# Shaping a nanobody against a bacterial DUF5655 protein

The target is a bacterial DUF5655 domain-containing protein, possibly just one domain of it. Its site spans strands and adjoining loops, mixing hydrophobic and charged side chains.

Target: MGNHVEIETFIDQWPESSNGCQAVFSRLYDFLKRLSGTRIEFHARPGITYSLRGVPQNDSHYPLFVMIDVIDDQPRWLSVCFYEQLVNDAEGRGDTVPGGLLGEDGLCFDVESEDEELIHYLMQLIAEACEAVGE

Starting nanobody: EVQLVESGGGLVQPGGSLRLSCVGSGRLSSFRYLGWYRQAPGQEPEFLARITSRGNTNYADSVKGRFTISRDLAKSTVYLQMDYLKPEDTAVYYCNALRISDGIRAWGQGTQVTVSS

All structures and outcomes here are computed, and none has been checked experimentally. Numbering runs sequentially along each chain, without an antibody scheme. Each candidate makes substitutions in the template, meaning the best binder so far.

## Binder position 50 and the surrounding loops

Candidate 1, R50H with L98I, is predicted to bind far more weakly. In the template, binder R50 lies against target W77 and forms a salt bridge with target E112, while binder L98 touches target T49. The variant has no reliable pose, so neither substitution can be singled out.

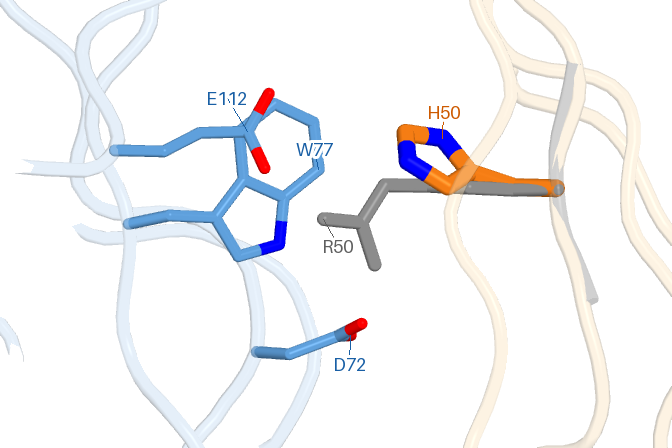
R50H overlaid on the template's pose, with the old side chain gray, the new one orange and target D72, W77 and E112 blue. Only one of the repeated predictions is pictured each time, with dashes for its possible hydrogen bonds; only those that persist from model to model count as bonds in the text.

With R50F and R105Y, candidate 2 is predicted to rank far below the template. Its placement is uncertain, but neutral rings cannot replace the arginines' salt bridges to target E112 and D72.

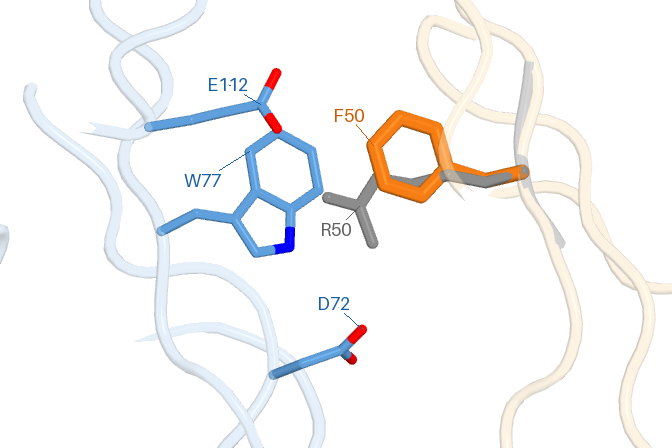
R50F overlaid on the template's pose, near target D72, W77 and E112.

Modelled binding after Y33M and R50Y, candidate 3, deteriorates sharply. Binder Y33 rests on target I71 and W77 and hydrogen bonds to target S79 and D110. No dependable pose emerges; losing that ring and hydroxyl may compound the loss of arginine.

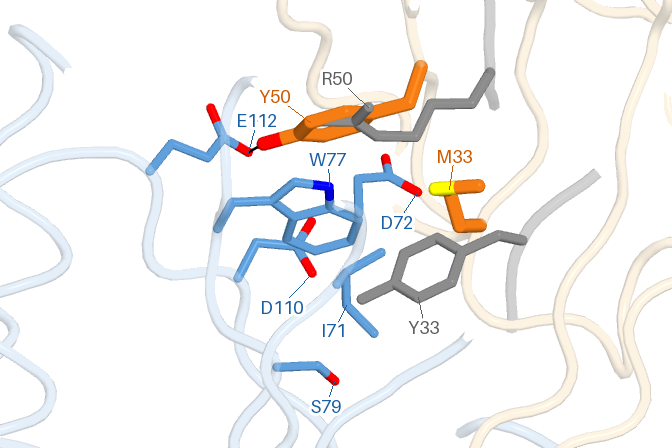
Y33M and R50Y among target I71, W77, S79, D110 and E112.

For candidate 4, S53R, the computed verdict is an equivalent binder. A hydrogen bond to target D95 gives way to one with the target's T96 backbone, plus contact with its P98. The trade appears even, and the template keeps serine.

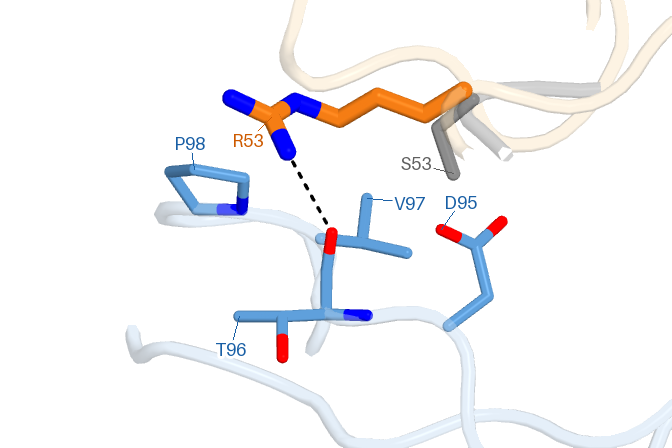
S53R beside target D95, T96, V97 and P98.

The bottom line on candidate 5, R50H alone, is poorer predicted binding. The pose is unresolved, but histidine is shorter and mostly neutral, so it probably cannot both cover target W77 and pair with an acid.

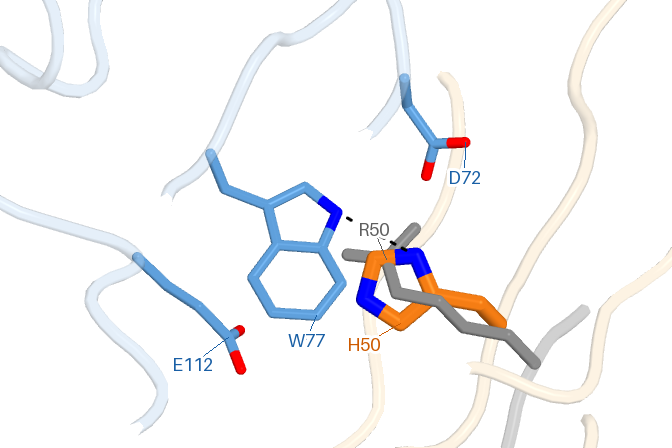
R50H beside target D72, W77 and E112.

## CDR1, CDR3 and the target's strands

Introduced together in candidate 6, S30T and S101A are a predicted improvement. Binder position 30 only grazes the target either way. Binder A101 gives up serine's hydrogen bonds to the target's G100 and L102 backbone and its contact with target M67. It keeps a backbone hydrogen bond to target R53 and still nestles against target L101 and L102. A methyl may suit those leucines, though neither substitution is isolated. This becomes the template.

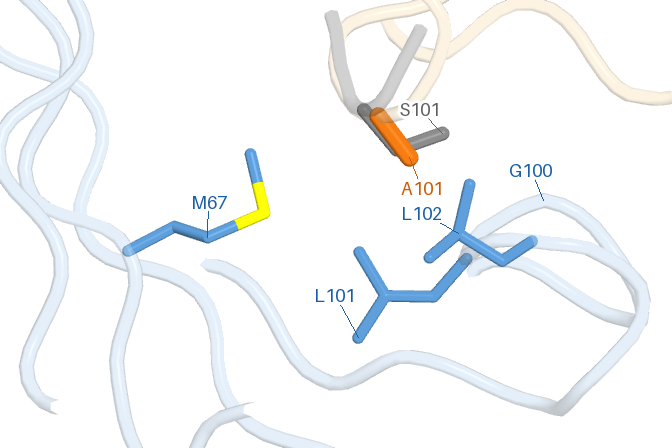
S101A beside target M67, G100, L101 and L102.

All told, candidate 7, T30I with I100F, is expected to bind more weakly. Binder F100 keeps isoleucine's contacts and adds target T49, M67 and C81. However, binder I30 makes no steady contact, and binder R32 and S53 lose interactions along target D95 to V97. Extra bulk may unsettle the neighboring loops.

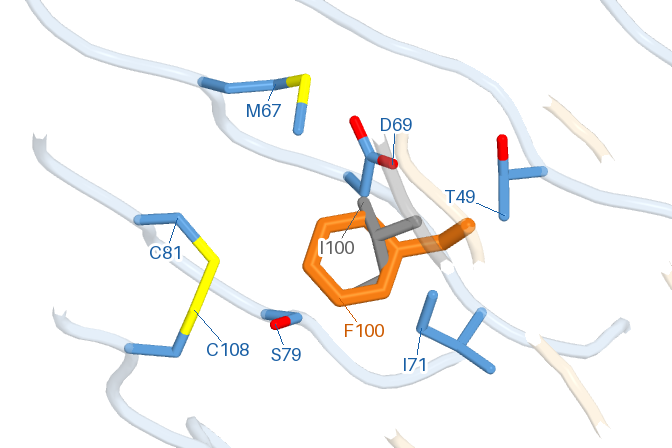
I100F among target T49, M67, D69, I71 and C81.

With Y33N and R105K, candidate 8 falls far below the template in predicted binding. It cannot be placed reliably. Lysine keeps the charge that pairs with target D72, so suspicion leans toward asparagine, which lacks tyrosine's broad surface for target I71 and W77.

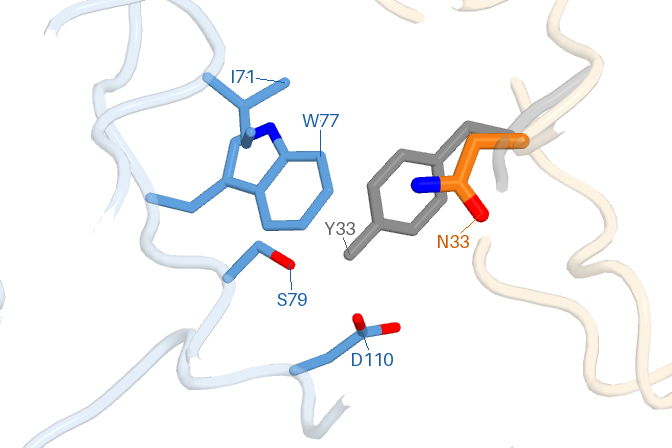
Y33N overlaid on the template's pose, near target I71, W77, S79 and D110.

Computed binding after T30A and I100V, candidate 9, deteriorates. Binder position 30 stays peripheral. Valine still touches target D69 and I71, but the backbone hydrogen bond to target R45 disappears. Other hydrogen bonds rearrange, with binder Y33 switching from target S79 to W77, which suggests a shifted fit.

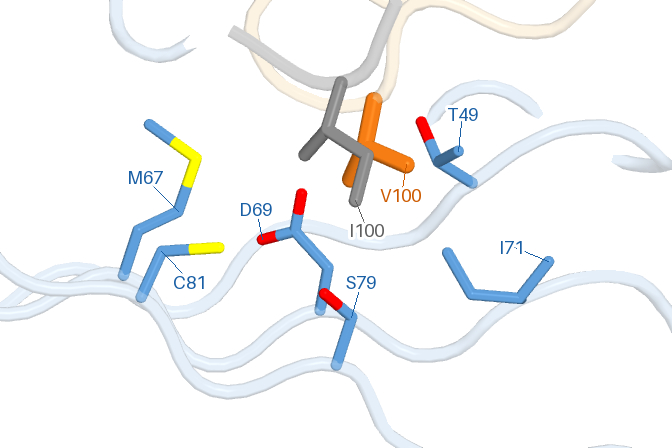
I100V among target M67, D69, I71 and C81.

For candidate 10, Y33D with R105P, the predicted verdict is a severely impaired binder. There is no trustworthy pose to inspect. Aspartate would replace tyrosine's ring with a negative charge near target D110, and proline cannot keep the salt bridge to target D72.

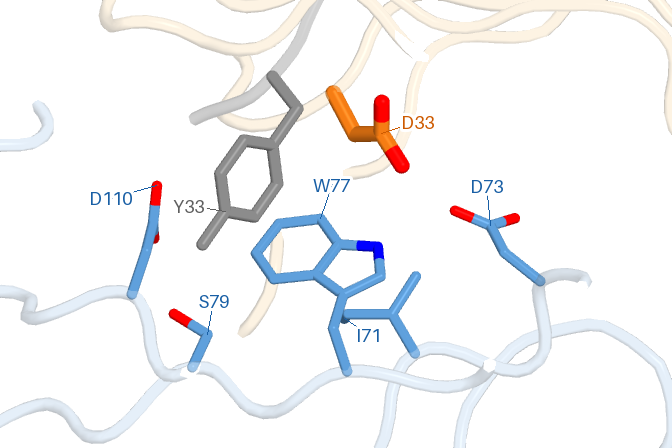
Y33D beside target I71, W77, S79 and D110.

## Around the target's acidic residues

The bottom line on candidate 11, R50P with T52V, is much poorer modelled binding. Its pose is undetermined. Beyond the loss of arginine, valine lacks the hydroxyl that lets binder T52 hydrogen bond to target D95, and proline may distort the backbone.

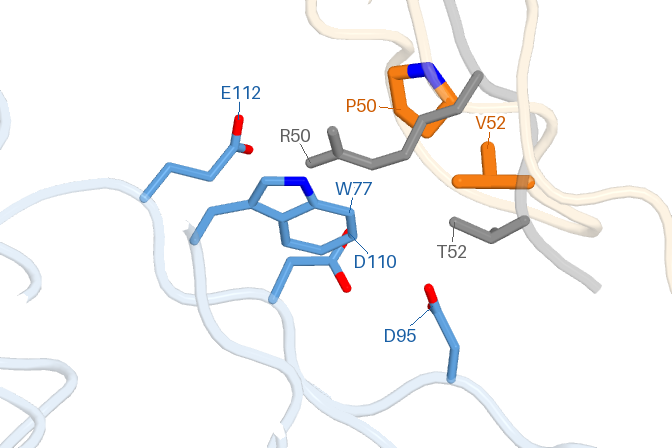
R50P and T52V overlaid on the template's pose, near target W77, D95, D110 and E112.

In candidate 12, R32W and R105K are a large predicted setback. Binder R32 lies against target C108 and forms salt bridges with target D95 and D110. No convincing pose results, but lysine could still pair with target D72, whereas tryptophan offers its two acids no charge.

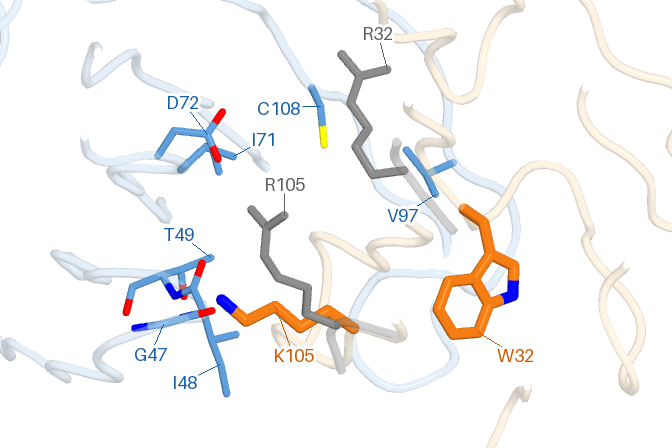
R32W and R105K overlaid on the template's pose, near target I48, D72, V97 and C108.

Candidate 13, N56R, is predicted to bind about as well as the template. The hydrogen bond to target D95 goes, and arginine merely brushes target D95 and D110. That bond seems dispensable, and the template stays.

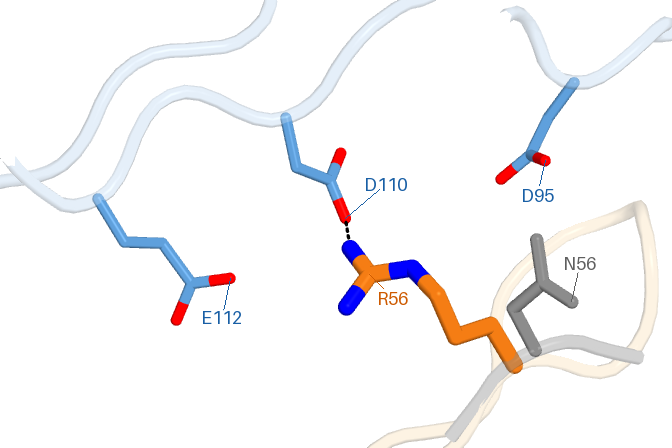
N56R near target D95, D110 and E112.

With R50F and A101T, candidate 14 is expected to rank far below the template. Its placement is unclear. The salt bridge from binder R50 is again removed, and branched threonine may crowd target L101 and L102.

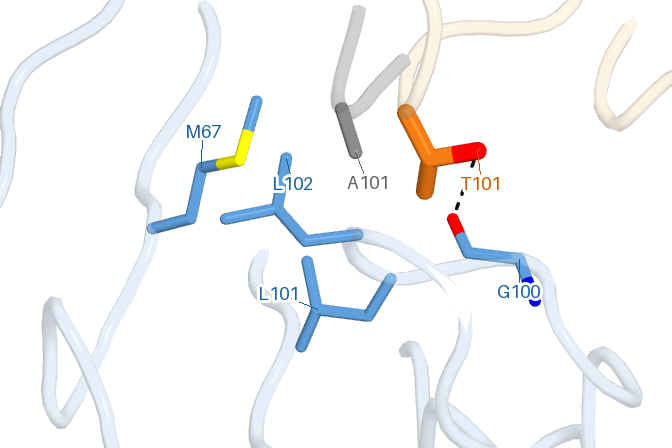
A101T beside target M67, G100, L101 and L102.

Predicted binding after R32K and G103Y, candidate 15, drops steeply. Lysine keeps the salt bridge to target D95 and touches target V97, but loses target D110 and C108. Tyrosine gains contacts with target R45 and R53, while binder S53 and N56 lose interactions. Arginine's forked tip may be needed to span both acids, although replacing a flexible glycine could also hurt.

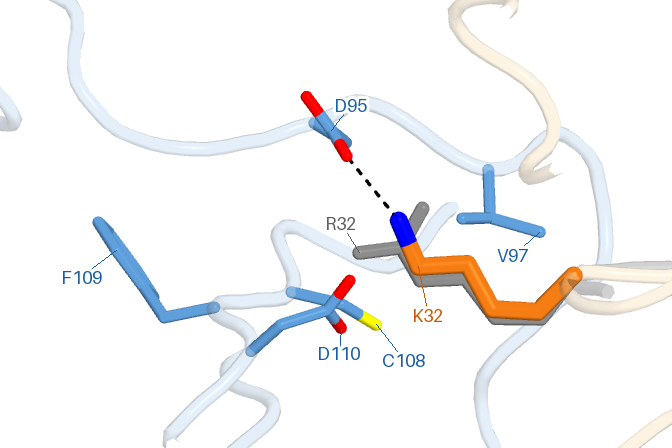
R32K among target D95, V97, C108 and D110.

For candidate 16, N58K, the modelled verdict is an equivalent binder. A hydrogen bond to target E112 becomes a salt bridge, perhaps offset by the cost of stripping water from the charges. The template keeps asparagine.

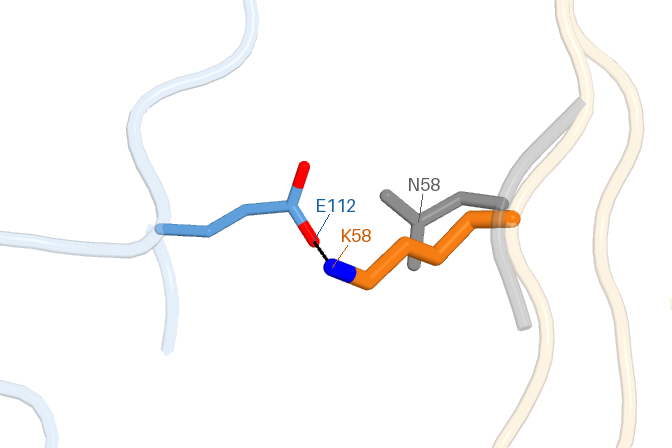
N58K beside target E112.

The bottom line on candidate 17, T52N, is improved predicted binding. The residue's hydrogen bond moves from target D95 to D110, which the longer amide may reach more easily. Binder N56 also releases target D95, and binder R105 gains a hydrogen bond to the target's G47 backbone. T52N joins the template.

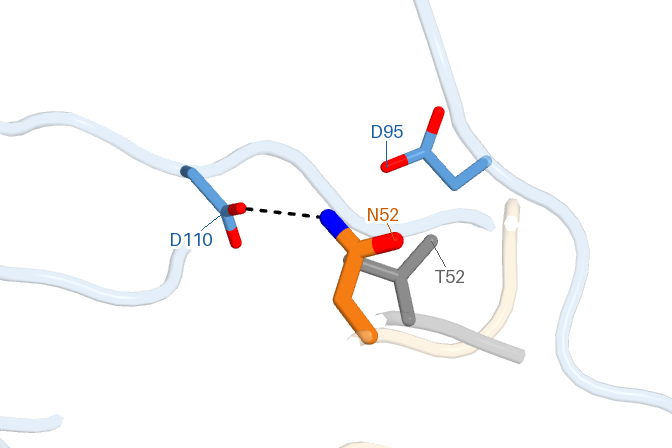
T52N beside target D95 and D110.

Introduced in candidate 18, R54G and R105P are a computed improvement, and both are kept. Salt bridges to target D95 and D72 vanish, and the new residues hardly meet the target. CDR3 loses some other contacts, but binder I100 gains target C81, binder I104 meets target R45, and the binder's G103 backbone hydrogen bonds to target T49. Glycine and proline may let the loops settle differently, though their contributions cannot be separated.

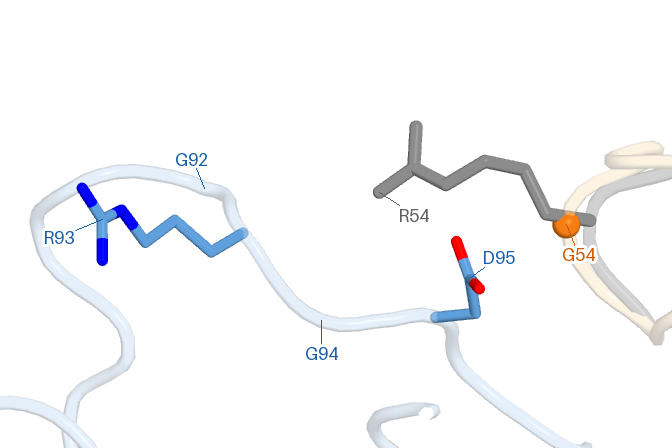
R54G beside target G92, R93, G94 and D95.

## The whole interface

Candidate 18 is the best overall, predicted to bind far better than the start. It carries S30T, T52N, R54G, S101A and R105P.

Final nanobody: EVQLVESGGGLVQPGGSLRLSCVGSGRLSTFRYLGWYRQAPGQEPEFLARINSGGNTNYADSVKGRFTISRDLAKSTVYLQMDYLKPEDTAVYYCNALRIADGIPAWGQGTQVTVSS

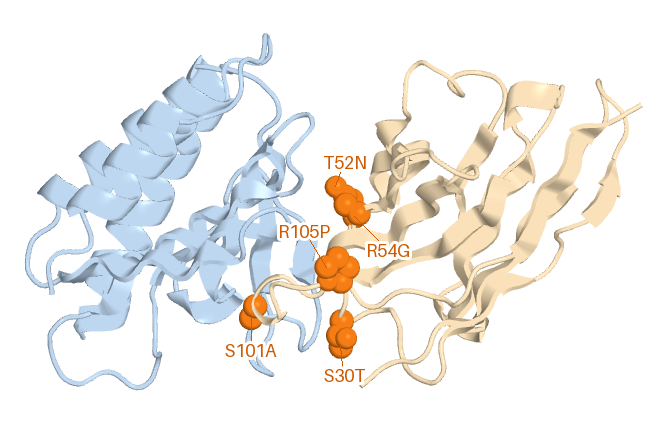
The final complex, with the target pale blue, the binder pale orange and side chains that differ from the start as orange spheres.

The predictions favor a core of binder R32, Y33 and R50. The first spans target D95 and D110, and the second covers target W77 while hydrogen bonding to target S79 and D110. The third lies on target W77 and pairs with an acid, target E112 initially and D72 finally. Every candidate altering this trio fares worse, though only R50H is tested alone.

Around that core, the predictions favor asparagine at binder position 52 for target D110, isoleucine at binder 100 for target M67 and C81, and a small alanine at binder 101 against target L102. Added positive charge at binder 53, 56 or 58 brings no predicted gain. The changes to avoid appear to be replacing the core arginines or tyrosine and, on the evidence of paired substitutions, enlarging or shrinking binder I100.